How does a small protein grip a surface rich in charged and polar groups that water already serves well? That is the problem posed by this site on the arsenical resistance operon repressor from Pseudomonadota, where arginines, glutamines and serines surround a few nonpolar footholds. Every structure and binding outcome here comes from computation, and none has been measured.

The target sequence: MYSEGTMLDTLTFLKCLAEPTRLNAMLLLQQEGELCVCELTEALGESQPKVSRHLAQLRQCGLLLDSREGQWVYYRLHPELPAWAQGLLREAGLGGNAALAAAKAALGAMANRPGKRCC

The starting design, a 70-residue minibinder: QPIDEREYNREEVREILELAREAGKLEEARELLRRLREAGVPHQYAAHLIIAYIEEGDEEPVYEALEEAQ

Backbone model:
Amino acid sequence: MYSEGTMLDTLTFLKCLAEPTRLNAMLLLQQEGELCVCELTEALGESQPKVSRHLAQLRQCGLLLDSREGQWVYYRLHPELPAWAQGLLREAGLGGNAALAAAKAALGAMANRPGKRCC
Amino acid sequence: QPIDEREYNREEVREILELAREAGKLEEARELLRRLREAGVPHQYAAHLIIAYIEEGDEEPVYEALEEAQ
Repeated sequence: MYSEGTMLDTLTFLKCLAEPTRLNAMLLLQQEGELCVCELTEALGESQPKVSRHLAQLRQCGLLLDSREGQWVYYRLHPELPAWAQGLLREAGLGGNAALAAAKAALGAMANRPGKRCC
Repeated sequence: QPIDEREYNREEVREILELAREAGKLEEARELLRRLREAGVPHQYAAHLIIAYIEEGDEEPVYEALEEAQ
């Protein structure tokens, strides 16, 4: 939400992250750079519809972008995310988070992840 | 397990349609999902498009995908 006269509000940012799946999705994307929907689904341990709903909500908040490559959808942090928001997210990633650790382990164990191939 | 690109996961389709019903968009979402499946759009991409439509109200990406599949 970077239109003229509109800025990402701190409370809105925090409210958008106040859900475990949305928080961990953002943390994974910050650390990995770009992930496809199947990688996020596997890492987060929920059904694709639930993950996709959370990702759509994050997109509405202005926190991430999706892009299409052929039949695959990839997500990344919004490139215009303000430095203060990126800093808050980075610091949150330094805290203890067993769910994030499990998500990273699940991502690293995916059998169908040959380089950039999604699913 | 890999999902056949032409076959849709029935439990996830049911879940998607429940989200559409809660949003008051059931009939349109059902029709758009049917059209995406018939056009050969893979399940994961179709689910993404319909969920985005449900949450954001923007059906343009769905129609773009249908045109490209033709």

The binder's first helix lies against target Pro49 and Arg53. Its third helix spans the target helix bearing those residues and the strands carrying Arg68, Val73 and Tyr75. Each step makes replacements in the baseline, meaning the best binder design so far.

## Step 1: Positions 12 and 45

With glutamate 12 to threonine and tyrosine 45 to aspartate, is the binder predicted to be tighter or looser?

Result: Much looser, so the starting design stays.

In the baseline, binder Glu12 rests on target Pro49, and binder Tyr45 covers target Arg68 and Val73. The variant cannot be placed reliably on the target. Exchanging a broad ring for a small acid plausibly costs packing, but either replacement could be responsible.

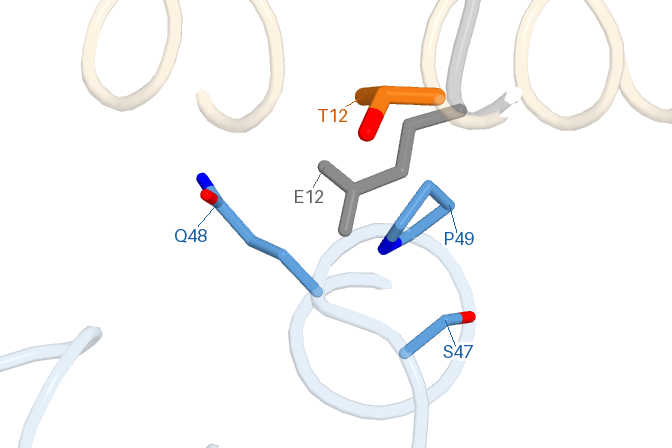
Glutamate 12 to threonine, overlaid on the baseline pose, with the old side chain gray, the new one orange, and target Ser47, Gln48 and Pro49 blue. Only one of the repeated predictions is pictured each time, with dashes for its possible hydrogen bonds; a bond that most other predictions lack is treated as absent in the text.

## Step 2: Positions 1 and 19

How would glutamine 1 to serine and leucine 19 to tyrosine change engagement with the target?

Result: They strengthen predicted engagement, and both enter the baseline.

On the binder's first helix, Leu19 reaches only target Arg53, whereas Tyr19 spreads across Pro49, Lys50 and Arg53. Binder Glu22 gains a salt bridge to target Arg53 and binder Tyr45 reaches target Gln71, though binder His48 leaves target Asp66. Position 1 makes no lasting contact either way, so the likelier contributor is tyrosine, whose flat ring suits proline and the long stems of basic side chains.

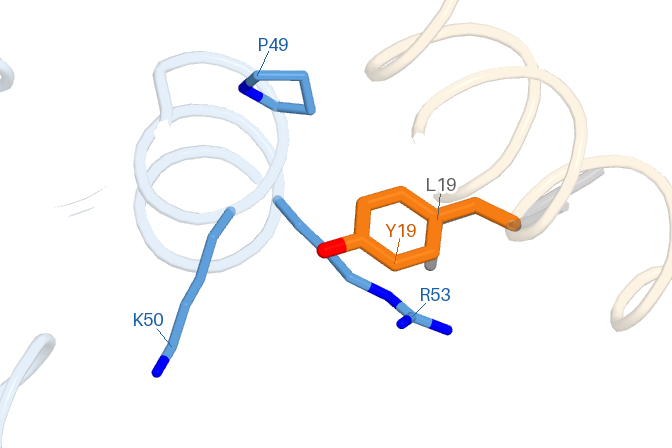
Leucine 19 to tyrosine, beside target Pro49, Lys50 and Arg53.

## Step 3: Positions 12 and 68

Where do glutamate 12 to asparagine and glutamate 68 to serine leave the design?

Result: Far behind the baseline in predicted binding.

Binder Asn12 still touches target Pro49, but Ser68, on the binder's fourth helix, loses glutamate's salt bridge to target Arg68. Both replacements remove a negative charge, which may weaken attraction to this basic site.

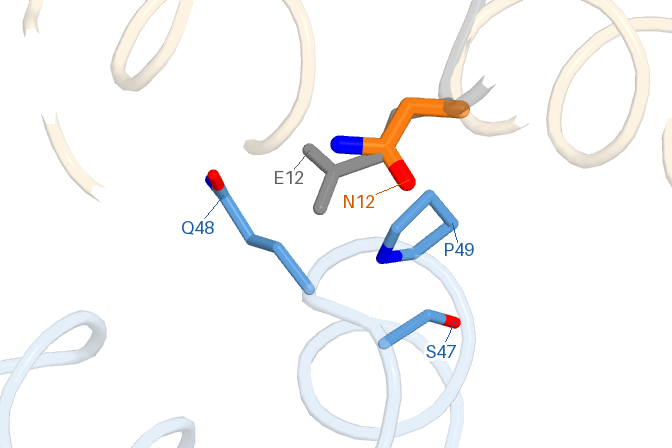
Glutamate 12 to asparagine, near target Ser47, Gln48 and Pro49.

## Step 4: Positions 22 and 55

Is a variant with glutamate 22 to aspartate and glutamate 55 to phenylalanine predicted to bind more strongly?

Result: No, it appears comparable, and the baseline stays.

Both binder glutamates give up salt bridges to target Arg53. On the binder's third helix, Phe55 still leans on that arginine and keeps a backbone hydrogen bond with target Gln60, while binder Tyr19 gains a hydrogen bond to Arg53. The new ring and bond may offset the losses.

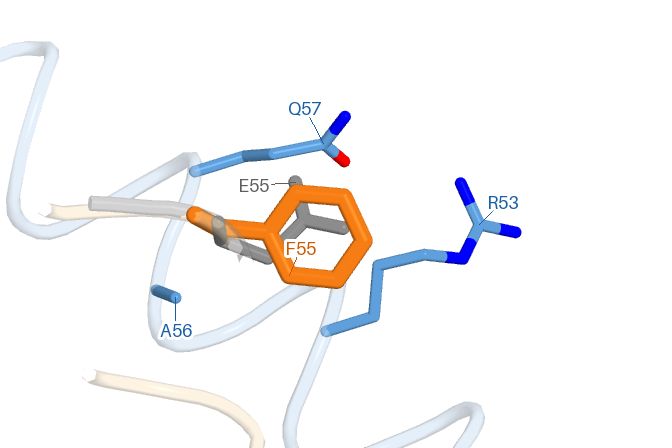
Glutamate 55 to phenylalanine, with target Arg53, Ala56 and Gln57.

## Step 5: Positions 19 and 45

Should we expect a tighter or looser binder from tyrosine 19 to aspartate and tyrosine 45 to serine?

Result: A far looser one is predicted.

These binder rings cover separate target patches, one around Pro49 and Arg53, the other around Arg68 and Val73. Without them, no trustworthy arrangement emerges. Short polar side chains probably cannot supply the same surface, even when one brings a complementary charge.

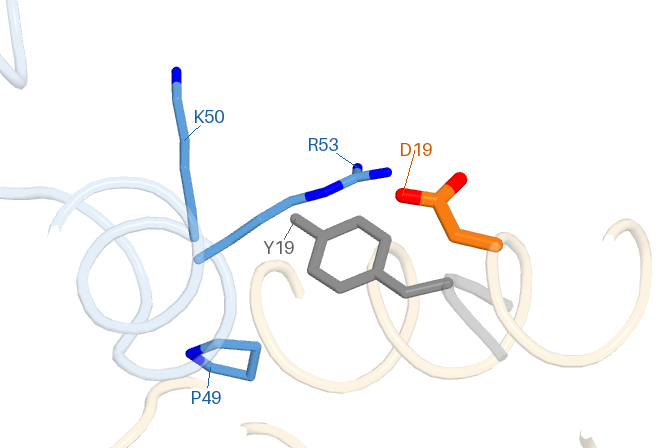
Tyrosine 19 to aspartate, overlaid on the baseline pose beside target Pro49, Lys50 and Arg53.

## Step 6: Positions 12 and 15

What do glutamate 12 to glycine and glutamate 15 to isoleucine do to engagement?

Result: They greatly weaken it in the model.

Both binder glutamates touch target Pro49, and Glu15 also hydrogen bonds to target Ser47. The variant's placement is uncertain, so we can only infer causes: isoleucine's side chain cannot make that bond, and glycine may loosen the first helix.

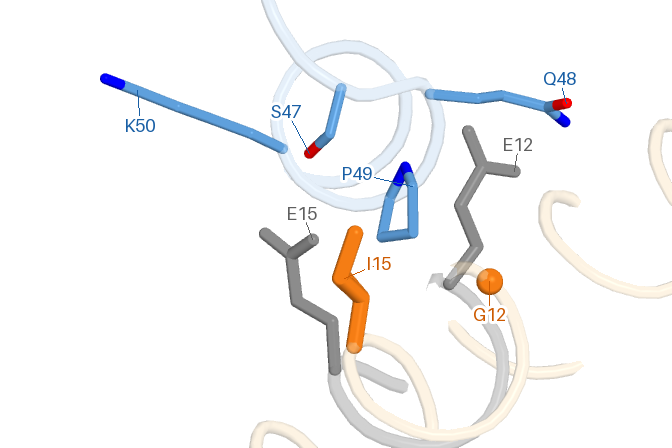
Glutamate 15 to isoleucine and glutamate 12 to glycine, overlaid on the baseline pose near target Ser47 through Lys50.

## Step 7: Positions 19 and 51

Where does a variant with tyrosine 19 to methionine and isoleucine 51 to glutamate stand?

Result: Its computed binding falls far behind the baseline's.

Ile51, on the binder's third helix, nestles against target Pro49, Ser52 and Arg53, sharing a patch with binder Tyr19. The variant has no dependable bound structure. Burying a carboxylate here may cost too much in lost hydration, and the tyrosine ring is gone as well.

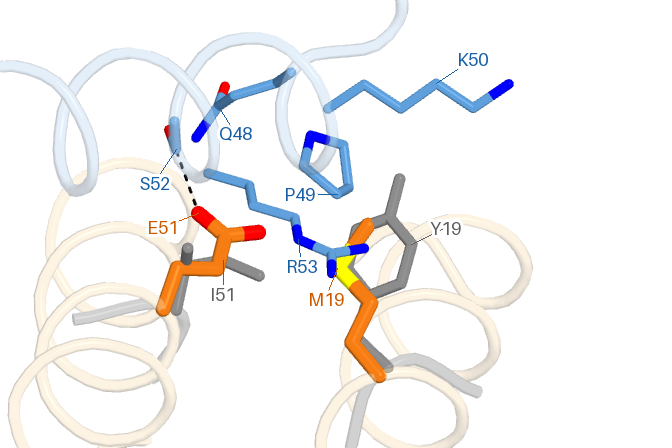
Isoleucine 51 to glutamate and tyrosine 19 to methionine, around target Pro49, Ser52 and Arg53.

## Step 8: Positions 19 and 51

Do tyrosine 19 to valine and isoleucine 51 to valine give stronger predicted binding?

Result: No, it appears much weaker.

Binder Val51 keeps isoleucine's partners, but binder Val19 loses target Pro49 and Lys50, retaining only Arg53. Being nonpolar is apparently not enough. Valine's shorter reach and modest preference for helices could matter at either position.

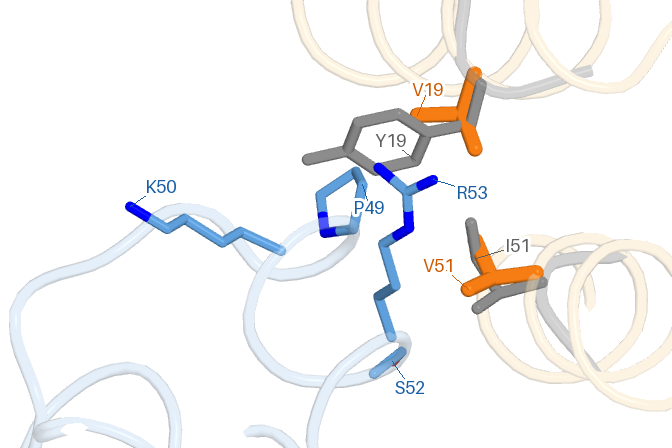
Isoleucine 51 and tyrosine 19 to valine, with target Pro49, Lys50, Ser52 and Arg53.

## Step 9: Positions 22 and 47

How does engagement respond to glutamate 22 to glutamine and alanine 47 to arginine?

Result: It is predicted to weaken sharply.

Binder Glu22 pairs with target Arg53, while Ala47 on the binder's third helix just grazes target Gln48. No convincing complex emerges for the variant. Glutamine cannot form the salt bridge, and arginine may crowd the interface while bringing positive charge to a positive surface.

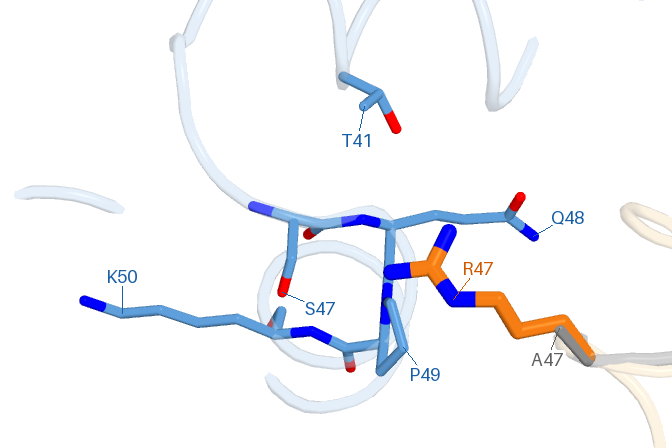
Alanine 47 to arginine, overlaid on the baseline pose near target Thr41 and Ser47 through Lys50.

## Step 10: Positions 12 and 42

Where do glutamate 12 to aspartate and proline 42 to serine place the design?

Result: Ahead in predicted binding, and both replacements join the baseline.

Binder Asp12 keeps the negative charge and the contact with target Pro49. In a binder loop, Pro42 simply rests against target Gln71, whereas Ser42 forms hydrogen bonds with it, including through the backbone. Satisfying that polar partner plausibly helps, although aspartate's share cannot be separated out.

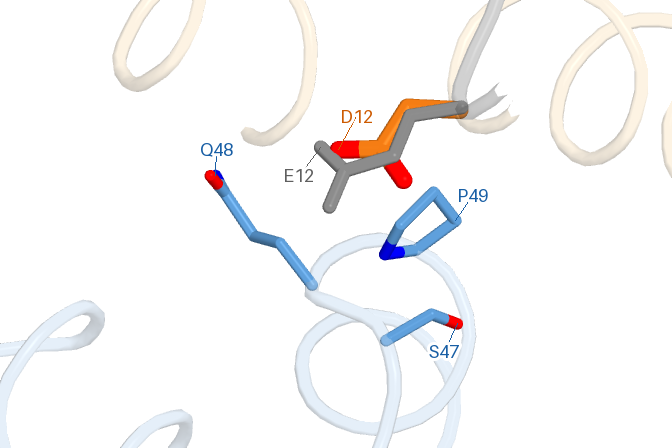
Glutamate 12 to aspartate, beside target Ser47, Gln48 and Pro49.

## Step 11: Positions 55 and 68

Is stronger binding expected from glutamate 55 to lysine and glutamate 68 to arginine?

Result: No, much weaker binding is expected.

Binder Glu55 and Glu68 form salt bridges with target Arg53 and Arg68, respectively. Reversing both charges probably turns attraction into repulsion, though the variant's position is too uncertain to show this directly.

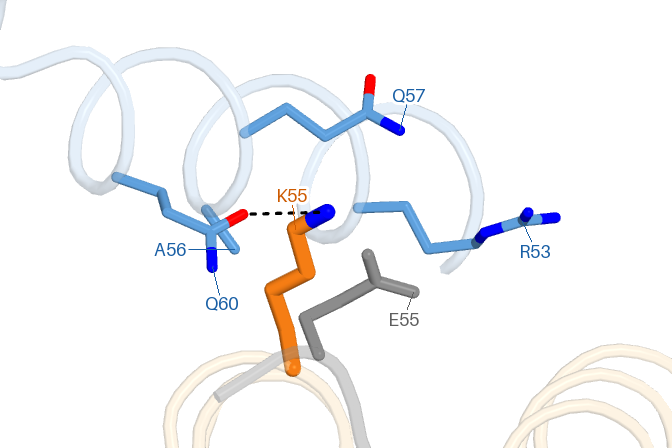
Glutamate 55 to lysine, with target Arg53, Ala56, Gln57 and Gln60.

## Step 12: Positions 44 and 48

Do glutamine 44 to methionine and histidine 48 to tyrosine make a tighter or looser binder?

Result: Neither; predicted affinity is about the same, and the baseline stays.

On the binder's third helix, Met44 adds target Cys38 to its contacts with Val37 and Gln48, but loses a backbone hydrogen bond to Gln48. Binder Tyr48 hydrogen bonds to target Asp66 in place of Tyr75 and lies against target Arg68, which loses its salt bridge with binder Glu68. Gains and losses seem to balance.

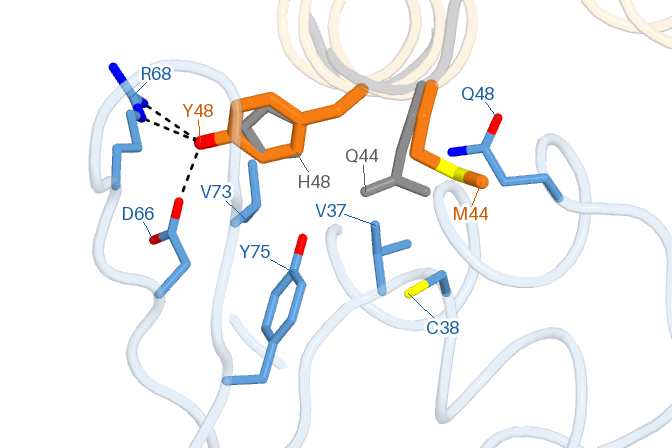
Glutamine 44 to methionine and histidine 48 to tyrosine, among target Val37, Cys38, Gln48, Asp66, Arg68, Val73 and Tyr75.

## Step 13: Positions 19 and 45

How would tyrosine 19 to leucine and tyrosine 45 to histidine alter engagement?

Result: Modelled engagement becomes far weaker.

Binder Leu19 retains only target Arg53, whose salt bridge with binder Glu22 disappears. Binder His45 still touches target Arg68, but loses the hydrogen bond to it and the contacts with target Gln71 and Val73. Both smaller side chains seem unable to span their patches.

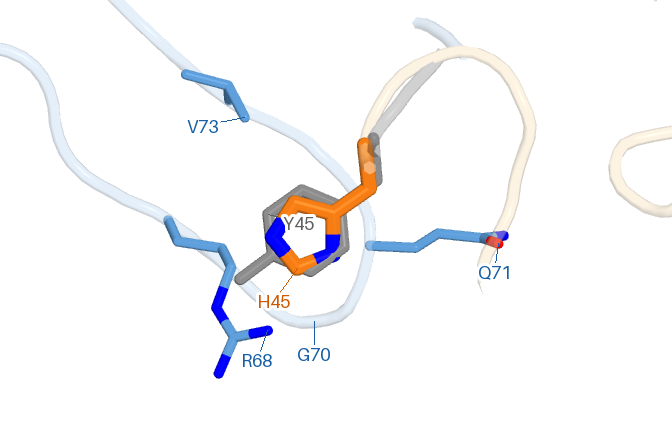
Tyrosine 45 to histidine, near target Arg68, Gly70, Gln71 and Val73.

## Step 14: Positions 44 and 56

With glutamine 44 to methionine and glutamate 56 to lysine, where does the binder stand?

Result: Behind the baseline in predicted binding.

Binder Met44 adds a contact with target Trp72. Binder Lys56, however, puts a positive charge beside target Arg59, where glutamate makes a salt bridge, and binder Ile51 slips off target Pro49. Since methionine is tolerated in step 12, albeit with another partner, repulsion is the likelier explanation.

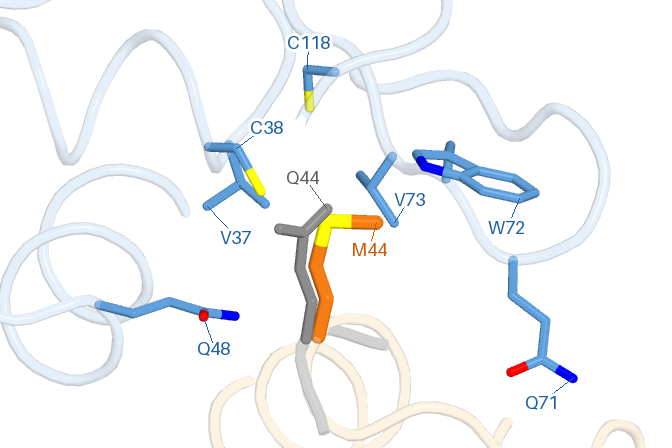
Glutamine 44 to methionine, with target residues including Val37, Gln48 and Trp72.

## Step 15: Positions 42 and 44

Are serine 42 to threonine and glutamine 44 to glutamate predicted to strengthen binding?

Result: No, it appears comparable, and neither is kept.

Binder Thr42 preserves the hydrogen bonds to target Gln71, as suits another small hydroxyl side chain. Binder Glu44 keeps the backbone bond with target Gln48 while exchanging target Val37 for Cys119. The conserved bonding may explain why so little changes.

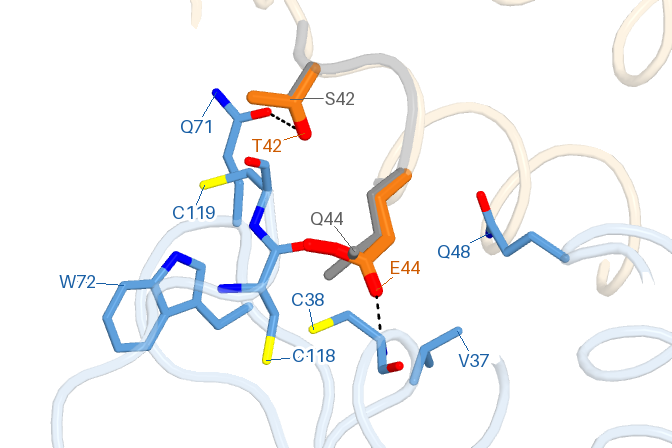
Glutamine 44 to glutamate and serine 42 to threonine, with target residues including Val37, Gln48, Gln71 and Cys119.

## Step 16: Positions 44 and 45

Is the binder tighter or looser with glutamine 44 to threonine and tyrosine 45 to glutamine?

Result: Much looser, by prediction.

Binder Thr44 touches target Val37 and Cys38 but loses Gln48, and binder Gln45 keeps only target Gln71. Farther away, binder Tyr19 leaves target Pro49 and Lys50, and binder Ser42 loses its backbone bond to Gln71. This suggests that local changes can shift how the whole binder sits.

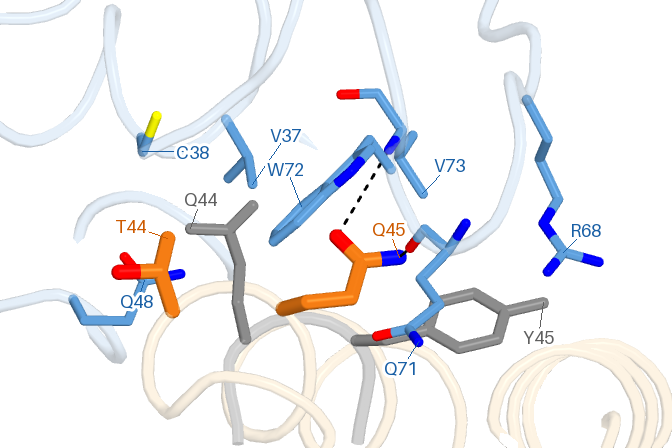
Glutamine 44 to threonine and tyrosine 45 to glutamine, near target Val37, Cys38, Gln48, Arg68, Gln71 and Val73.

## Step 17: Positions 19 and 41

What happens to engagement with tyrosine 19 to tryptophan and valine 41 to threonine?

Result: Computed engagement drops steeply.

Binder Trp19 keeps tyrosine's partners, and binder loop residue 41 only brushes target Gln71 before and after. These direct contacts do not explain the drop. Binder Glu22 does lose its salt bridge to target Arg53, and binder Glu55 its hydrogen bond to target Gln57, so the larger ring may disturb its neighbors.

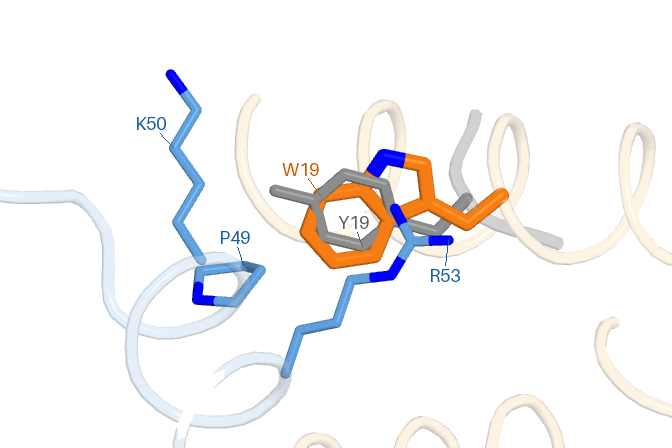
Tyrosine 19 to tryptophan, beside target Pro49, Lys50 and Arg53.

## Step 18: Positions 19 and 51

Where do tyrosine 19 to leucine and isoleucine 51 to alanine put the design?

Result: Far behind the baseline in modelled binding.

Binder Leu19 touches target Pro49 and Arg53 but misses Lys50, while binder Ala51 reaches only target Ser52. The salt bridge from binder Glu22 to target Arg53 also goes. Shrinking both side chains probably leaves their shared patch poorly filled.

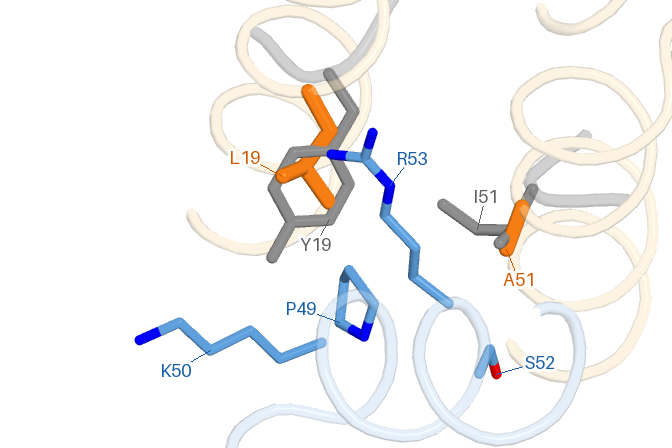
Isoleucine 51 to alanine and tyrosine 19 to leucine, with target Pro49, Lys50, Ser52 and Arg53.

## What does this target want?

The best design is the baseline from step 10, predicted to bind far better than the start. It carries glutamine 1 to serine, glutamate 12 to aspartate, leucine 19 to tyrosine and proline 42 to serine.

Its sequence: SPIDEREYNREDVREILEYAREAGKLEEARELLRRLREAGVSHQYAAHLIIAYIEEGDEEPVYEALEEAQ

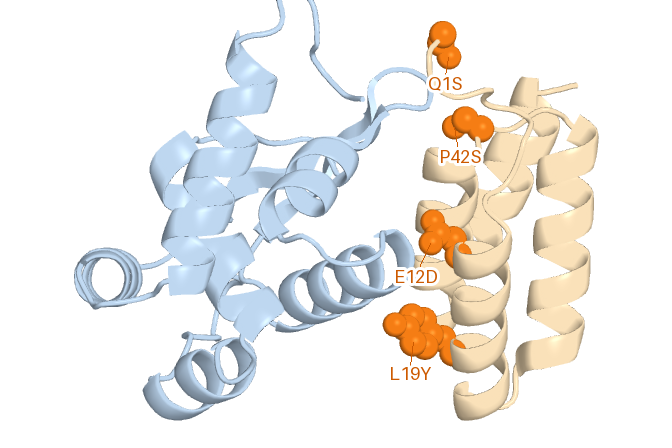
The final complex, with the target pale blue, the binder pale orange, and side chains that differ from the start as orange spheres.

The predictions favor a binder with Tyr19 and Ile51 against the target helix around Pro49 and Arg53, and with Tyr45 across target Arg68, Gln71 and Val73. Around these, they favor a small hydroxyl side chain at binder position 42 for target Gln71, and acids at binder positions 12 and 15 near target Pro49 and Ser47. Binder glutamates complement the target's arginines: 22 and 55 meet Arg53, 56 meets Arg59, and 68 meets Arg68.

Binder positions 22, 44, 48 and 55 accept some alternatives, and a salt bridge can apparently be spared when other contacts compensate. Because the replacements come in pairs, each individual preference remains an inference. Taken together, the predictions argue against replacing either interface tyrosine, shrinking or charging Ile51, and putting positive side chains at binder positions 47, 55, 56 or 68.